Mutating a minibinder against YecD

The target is the bacterial isochorismatase family protein YecD.

Target sequence: MSDMNNVRSPGLLGATQTTLFVIDIQERMLPHIHRGDDVVARCGMLVTGAKMLGIPVIATEQYPQGLGATVPALRELLPAELPSKKRFSAAAASGLLPVGERDDGRDRVLLCGIETHVCVLQTAFDLVSLGYRVGVAADAVSSRRDFDHDLALQRMRDSGIDLVSSEGALFEWCETAEHPAFKQISALVKEN

Starting binder sequence: MEEYAREVLQAIEDAKRNGGDMHDAFNAFAKRAWREAGDDEDAKAGLMTLFVEAVAVIGRLRQ

Predicted structure:
């Protein structure tokens, strides 16, 4: 009996339905970001865990000529070629199709990156406009000031965008301690 | 577009009433409505606005 009565709420994140989207974690921006080192660590944990779980990871850079490249700690984990943009919303640069044009069931996006109230927020709303269910890893986003960060999270939550923690997302994706990658996910979380 | 607005709000309300998932209902609607719009750019623009409004209703209903 392969799956007799395994109910799973569609409210939980699934590894086969999610794309992880890392927004603008760049060298010249990070020094100005509140808790910037923590954000980089949380993004690194999410990218590493996503790769362990077979989840596609995409990333963008805002005007890298002026704001620098993606920080070294993440660059080694991310695709070799990263699209860049001058628009604050990363939706167009991402290459993500409107959800109705996909046939792979990946209709959810989890966002992390900076700044919460600029590129993250504008990307979240644009992806909702493309039909995606959008979540934000709240501990993996930040802004220059906590006020803007907190207000942006509040606005997104009030607008139907999910807020999760990075650790919580990893365990939702992993789903069960019987997952082949569970020991790796568990070790990853303990190291961070 | 008014017909789509009524339809998606009804789907969200039905999901809430029946203990279903409101976002799942939205996603099913969004995929279908977008495909029906095809190459109609004005319809797509209207749907983009409606999608944000519909998801905001979900956010409000979650309290």

All structures and binding effects here are model predictions, and experiments might show something different.

What does Phe51→Tyr, in the binder's third helix, do? It is predicted to boost binding, and this design becomes the running best. Both rings lie against target Ser129, Leu130 and Gly131, and the added hydroxyl has no evident partner. Elsewhere, binder Lys44 gains a salt bridge to target Glu101 while binder Arg35 and Met48 lose contacts, so the benefit may be indirect.

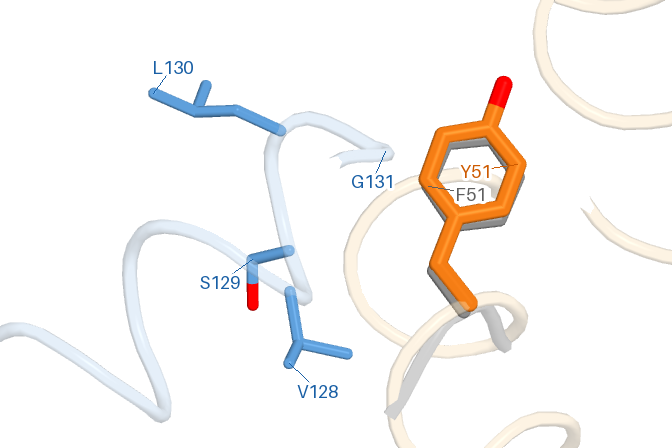
Phe51→Tyr, with the old side chain in gray, the new one in orange and target Val128, Ser129, Leu130 and Gly131 in blue. Throughout, dashed lines are the polar contacts of just the one model drawn; the discussion ignores those that don't recur across predictions.

How does Thr49→Ile, in the same helix, fare? It ranks worse and is dropped. Neither side chain keeps in touch with the target. Binder Lys31 stops packing against target Asp107, but the contacts offer no direct explanation.

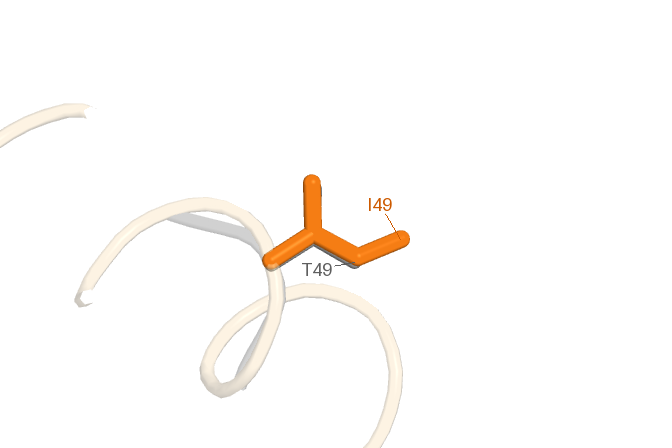
Thr49→Ile, with no target residue near enough to draw.

What follows from Asp24→Thr, in the binder's second helix? The modelled interaction gets stronger, and the mutation joins Tyr51 in the running best. Aspartate rests against target Pro10, whereas threonine only grazes it. Binder Asp21 also loses its hydrogen bond to target Gly11, and binder Lys44 its salt bridge, so the contacts do not account for the gain.

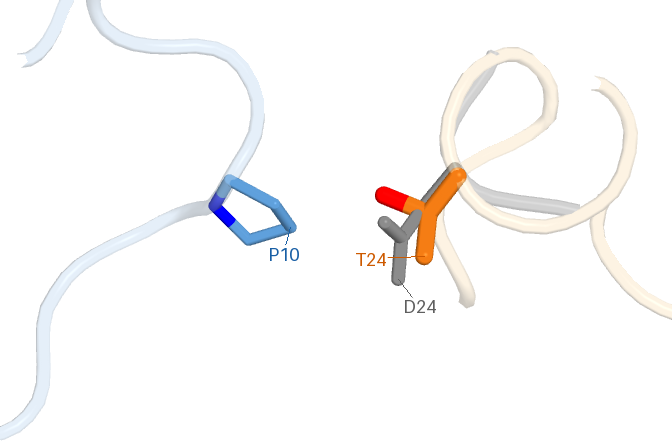
Asp24→Thr beside target Pro10.

What happens with Tyr51→Glu? It is expected to reduce affinity greatly, so tyrosine stays. Glutamate keeps contact with target Ser129 and hydrogen-bonds to the Gly131 backbone, but leaves Leu130. Binder Trp34 also loses its hydrogen bond to target Glu101. A charged group is probably a poor substitute for a broad ring on this partly nonpolar surface.

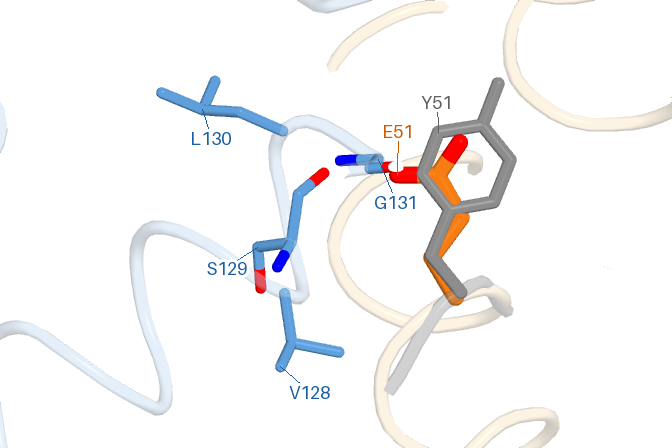
Tyr51→Glu with target Val128, Ser129, Leu130 and Gly131.

How does Trp34→Leu, in the second helix, compare? It ranks far worse and is set aside. Tryptophan spans target loop residues Pro98, Gly100 and Glu101, hydrogen-bonding to the last. Leucine still meets Pro98 and Gly100 but loses Glu101, presumably because its side chain is smaller and has no hydrogen-bond donor.

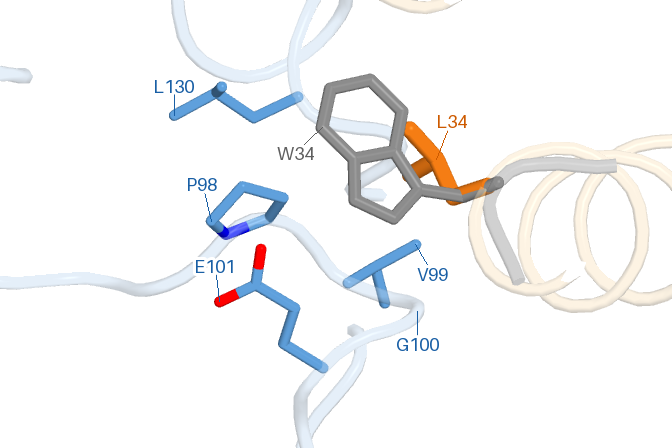
Trp34→Leu with target Pro98 through Glu101 and Leu130.

What is the effect of Lys31→Asn, a turn earlier in that helix? The predicted effect is negative, and lysine is retained. Lysine runs along target Val99 and Gly100 and forms a salt bridge with Asp107. The shorter, neutral asparagine merely brushes Val99 and Gly100 and loses the bridge, suggesting that reach and charge matter here.

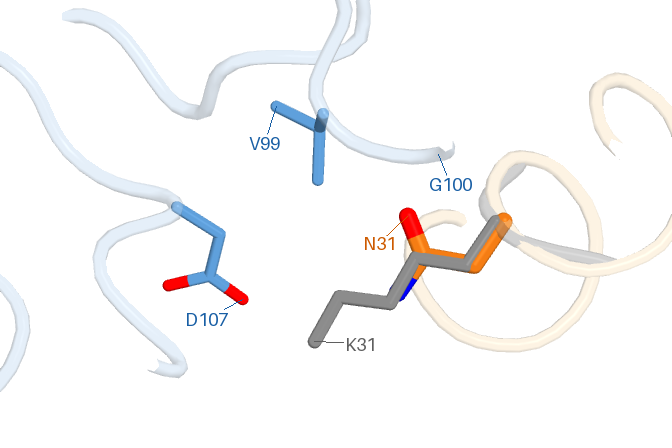
Lys31→Asn near target Val99, Gly100 and Asp107.

Where does Phe26→Leu, also in the second helix, leave the design? It is predicted to diminish binding sharply and is discarded. Phenylalanine sits against target Gly131, whose lack of a side chain may let a flat ring approach the backbone. The leucine design cannot be placed reliably on the target, so its contacts are unknown.

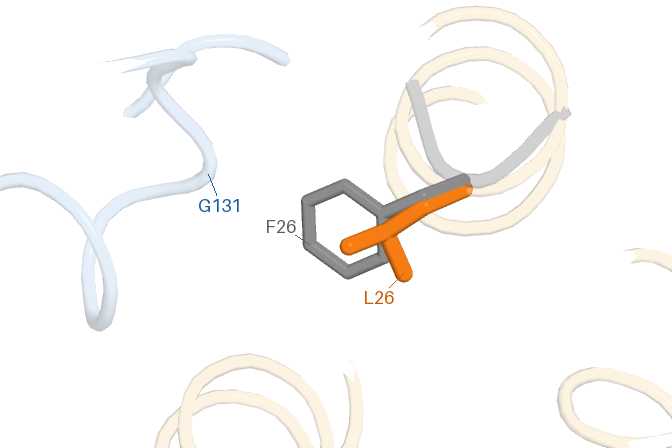
Phe26→Leu laid onto the earlier design's pose, beside target Gly131.

What does Ala56→Ile, in the third helix, bring? Predicted affinity is about the same, and the running best stands. Alanine's backbone hydrogen-bonds to that of target Ser159. Isoleucine exchanges this bond for packing against the same residue, perhaps an even trade.

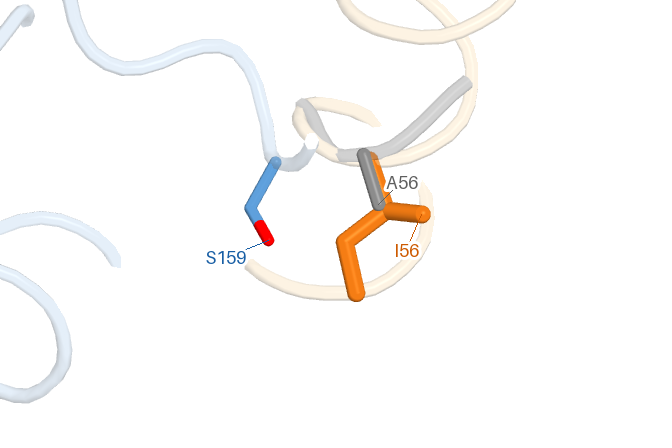
Ala56→Ile next to target Ser159.

And what of Ala56→Thr? The predicted effect is neutral, so alanine remains. Threonine keeps the backbone bond and also nestles against target Ser159. Extra bulk here seems tolerated but unrewarded.

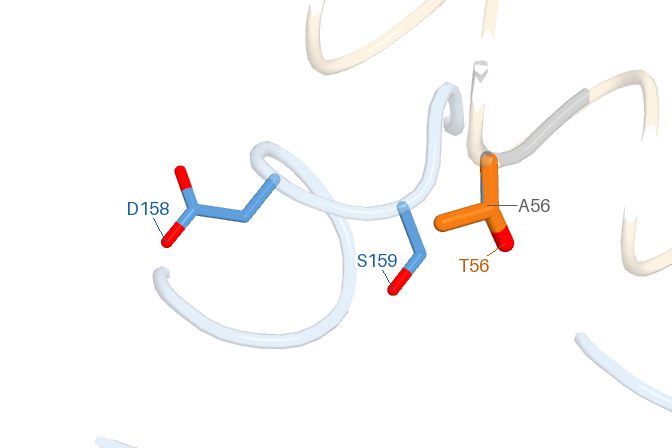
Ala56→Thr with target Asp158 and Ser159.

How does Tyr51→Ile turn out? The modelled interaction gets much weaker, and the mutation is dropped. Isoleucine touches target Val128, Ser129 and Gly131 but misses Leu130. As in the glutamate design, binder Trp34 picks up target Leu130 and gives up its Gly100 packing and Glu101 hydrogen bond. Position 51 appears to need an aromatic ring, since hydrophobicity alone falls short.

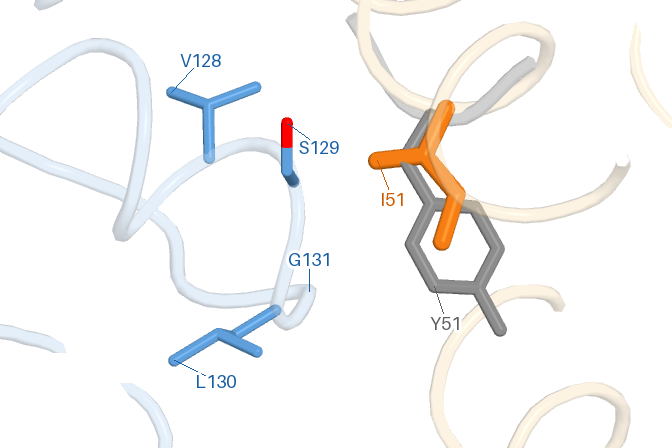
Tyr51→Ile against target Val128, Ser129, Leu130 and Gly131.

What comes of Asp21→Ile, in the loop before the binder's second helix? It is expected to reduce affinity severely, so aspartate stays. Aspartate contacts target Pro10 and forms a salt bridge with Arg133. Isoleucine cannot supply that charge, a plausible cause, though this design's position on the target is too uncertain to tell.

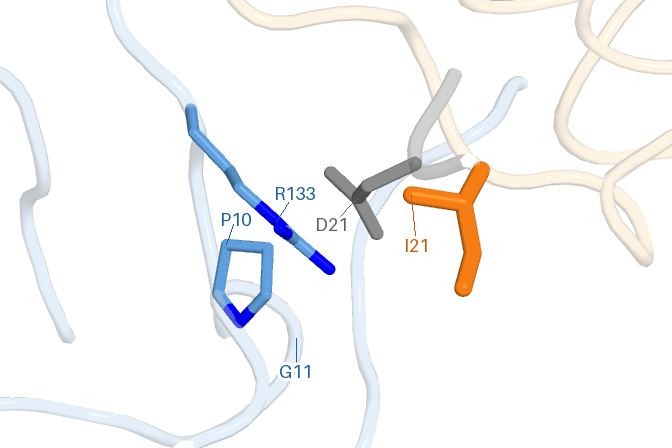
Asp21→Ile laid onto the earlier design's pose, with target Pro10, Gly11 and Arg133.

How does the design respond to Val55→Gly, in the third helix? It ranks worse, and valine is kept. Valine fits against target Val128 and Gly160, while glycine offers only a backbone hydrogen bond to Gly160. New contacts elsewhere apparently do not repay the lost packing, and glycine may also loosen the helix.

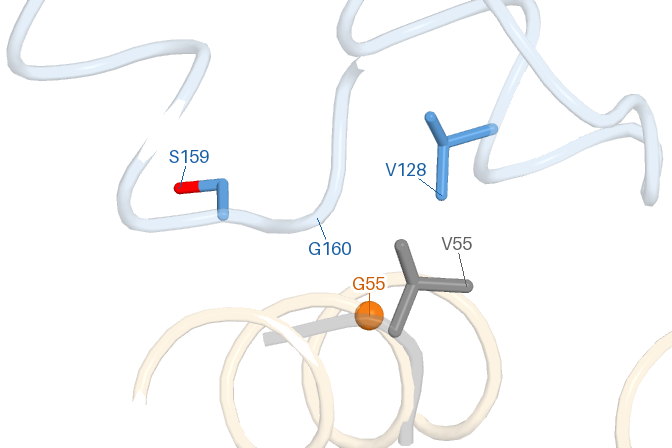
Val55→Gly near target Val128, Ser159 and Gly160.

What does Trp34→Ser do? The predicted effect is strongly negative, and tryptophan stays. Serine hydrogen-bonds to the backbone of target Gly100 but gives up the ring's packing and its bond to Glu101. Together with the leucine result, this suggests that the target loop favors a large surface combined with a donor.

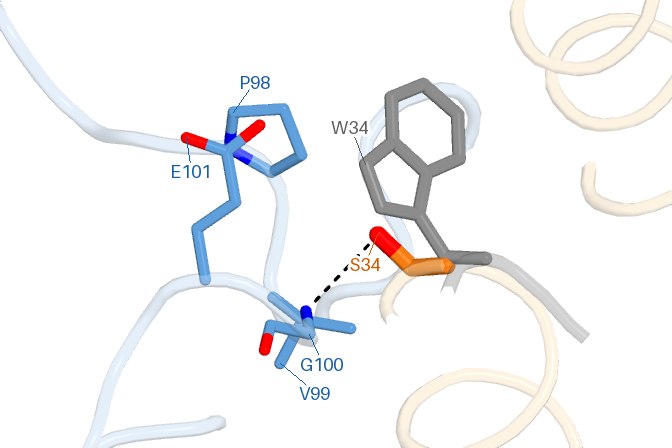
Trp34→Ser with target Pro98, Val99, Gly100 and Glu101.

How does Lys31→Arg compare with the running best? It ranks about level and is not adopted. Arginine preserves the salt bridge to target Asp107 and replaces lysine's packing with a hydrogen bond to the Val99 backbone. Set beside asparagine, it points to a long, positive side chain as the useful feature.

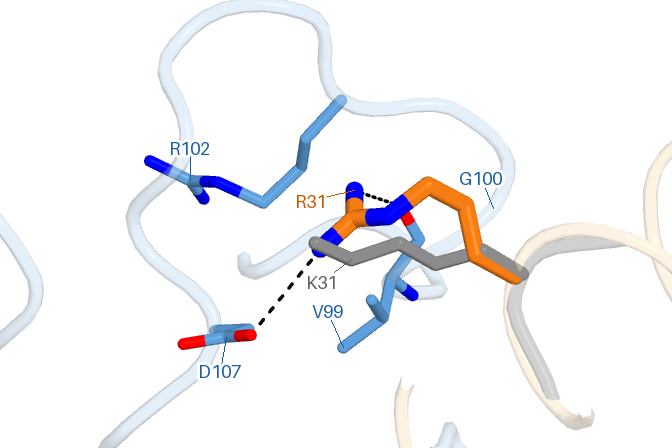
Lys31→Arg among target Val99, Gly100, Arg102 and Asp107.

What results from Asn27→Gln, in the second helix? It is expected to enhance affinity and is carried forward. Asparagine hydrogen-bonds to target Asp107. Glutamine, one methylene longer, packs against Asp107 and bonds to the backbones of both Asp107 and Gly131, so bridging these target loops probably helps. Binder Met48 also gains a backbone hydrogen bond to target Ser129, and binder Val52 meets target Phe125.

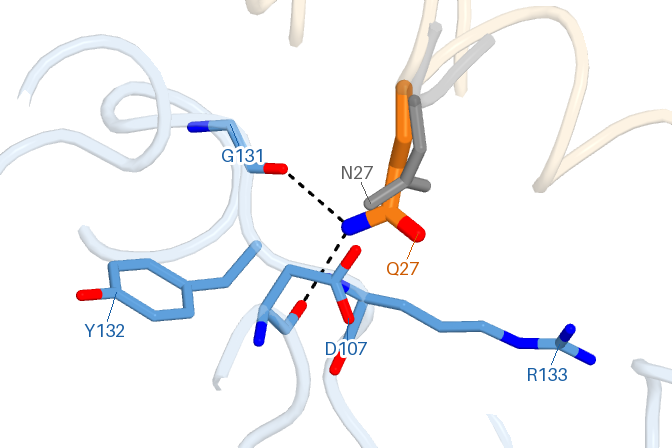
Asn27→Gln with target Asp107, Gly131, Tyr132 and Arg133.

What about Arg60→Pro, late in the third helix? It is predicted to diminish binding and is left out. Either residue only skims target Asp158. Binder Gln27 gains contact with target Arg133, while binder Tyr51 loses target Leu130. Proline lacks a backbone amide hydrogen and may distort the helix.

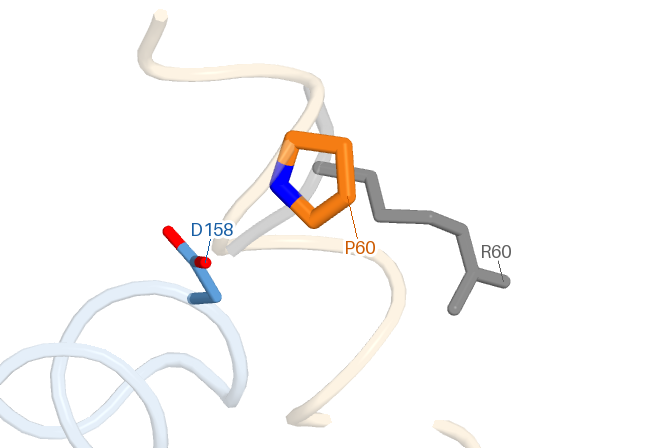
Arg60→Pro near target Asp158.

The best design overall carries Asp24→Thr/Asn27→Gln/Phe51→Tyr. It ranks far better than the start, and its interface is predicted with confidence.

Final binder sequence: MEEYAREVLQAIEDAKRNGGDMHTAFQAFAKRAWREAGDDEDAKAGLMTLYVEAVAVIGRLRQ

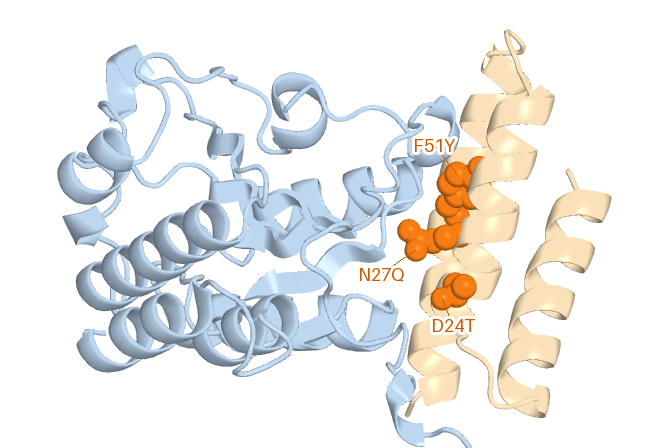
The whole final complex, with the target in pale blue, the binder in pale orange and the side chains that differ from the start as orange spheres.

Against YecD, the predictions favor a binder with aromatic rings over the target's loops: Phe26 on target Gly131, Tyr51 across target Ser129 to Gly131, and Trp34 along target Pro98, Gly100 and Glu101. Beside these, binder Val55 supplies nonpolar packing against target Val128, as does the untested binder Val52.

Among the binder's polar positions, they favor aspartate at 21 facing target Arg133, lysine or arginine at 31 facing target Asp107, and glutamine at 27 to reach the target backbone. Threonine is preferred to aspartate at 24 and to isoleucine at 49, for unclear reasons, while 56 accepts alanine, threonine or isoleucine. The predictions argue against replacing the rings with smaller side chains, removing the charges at 21 and 31, or putting glycine at 55 or proline at 60.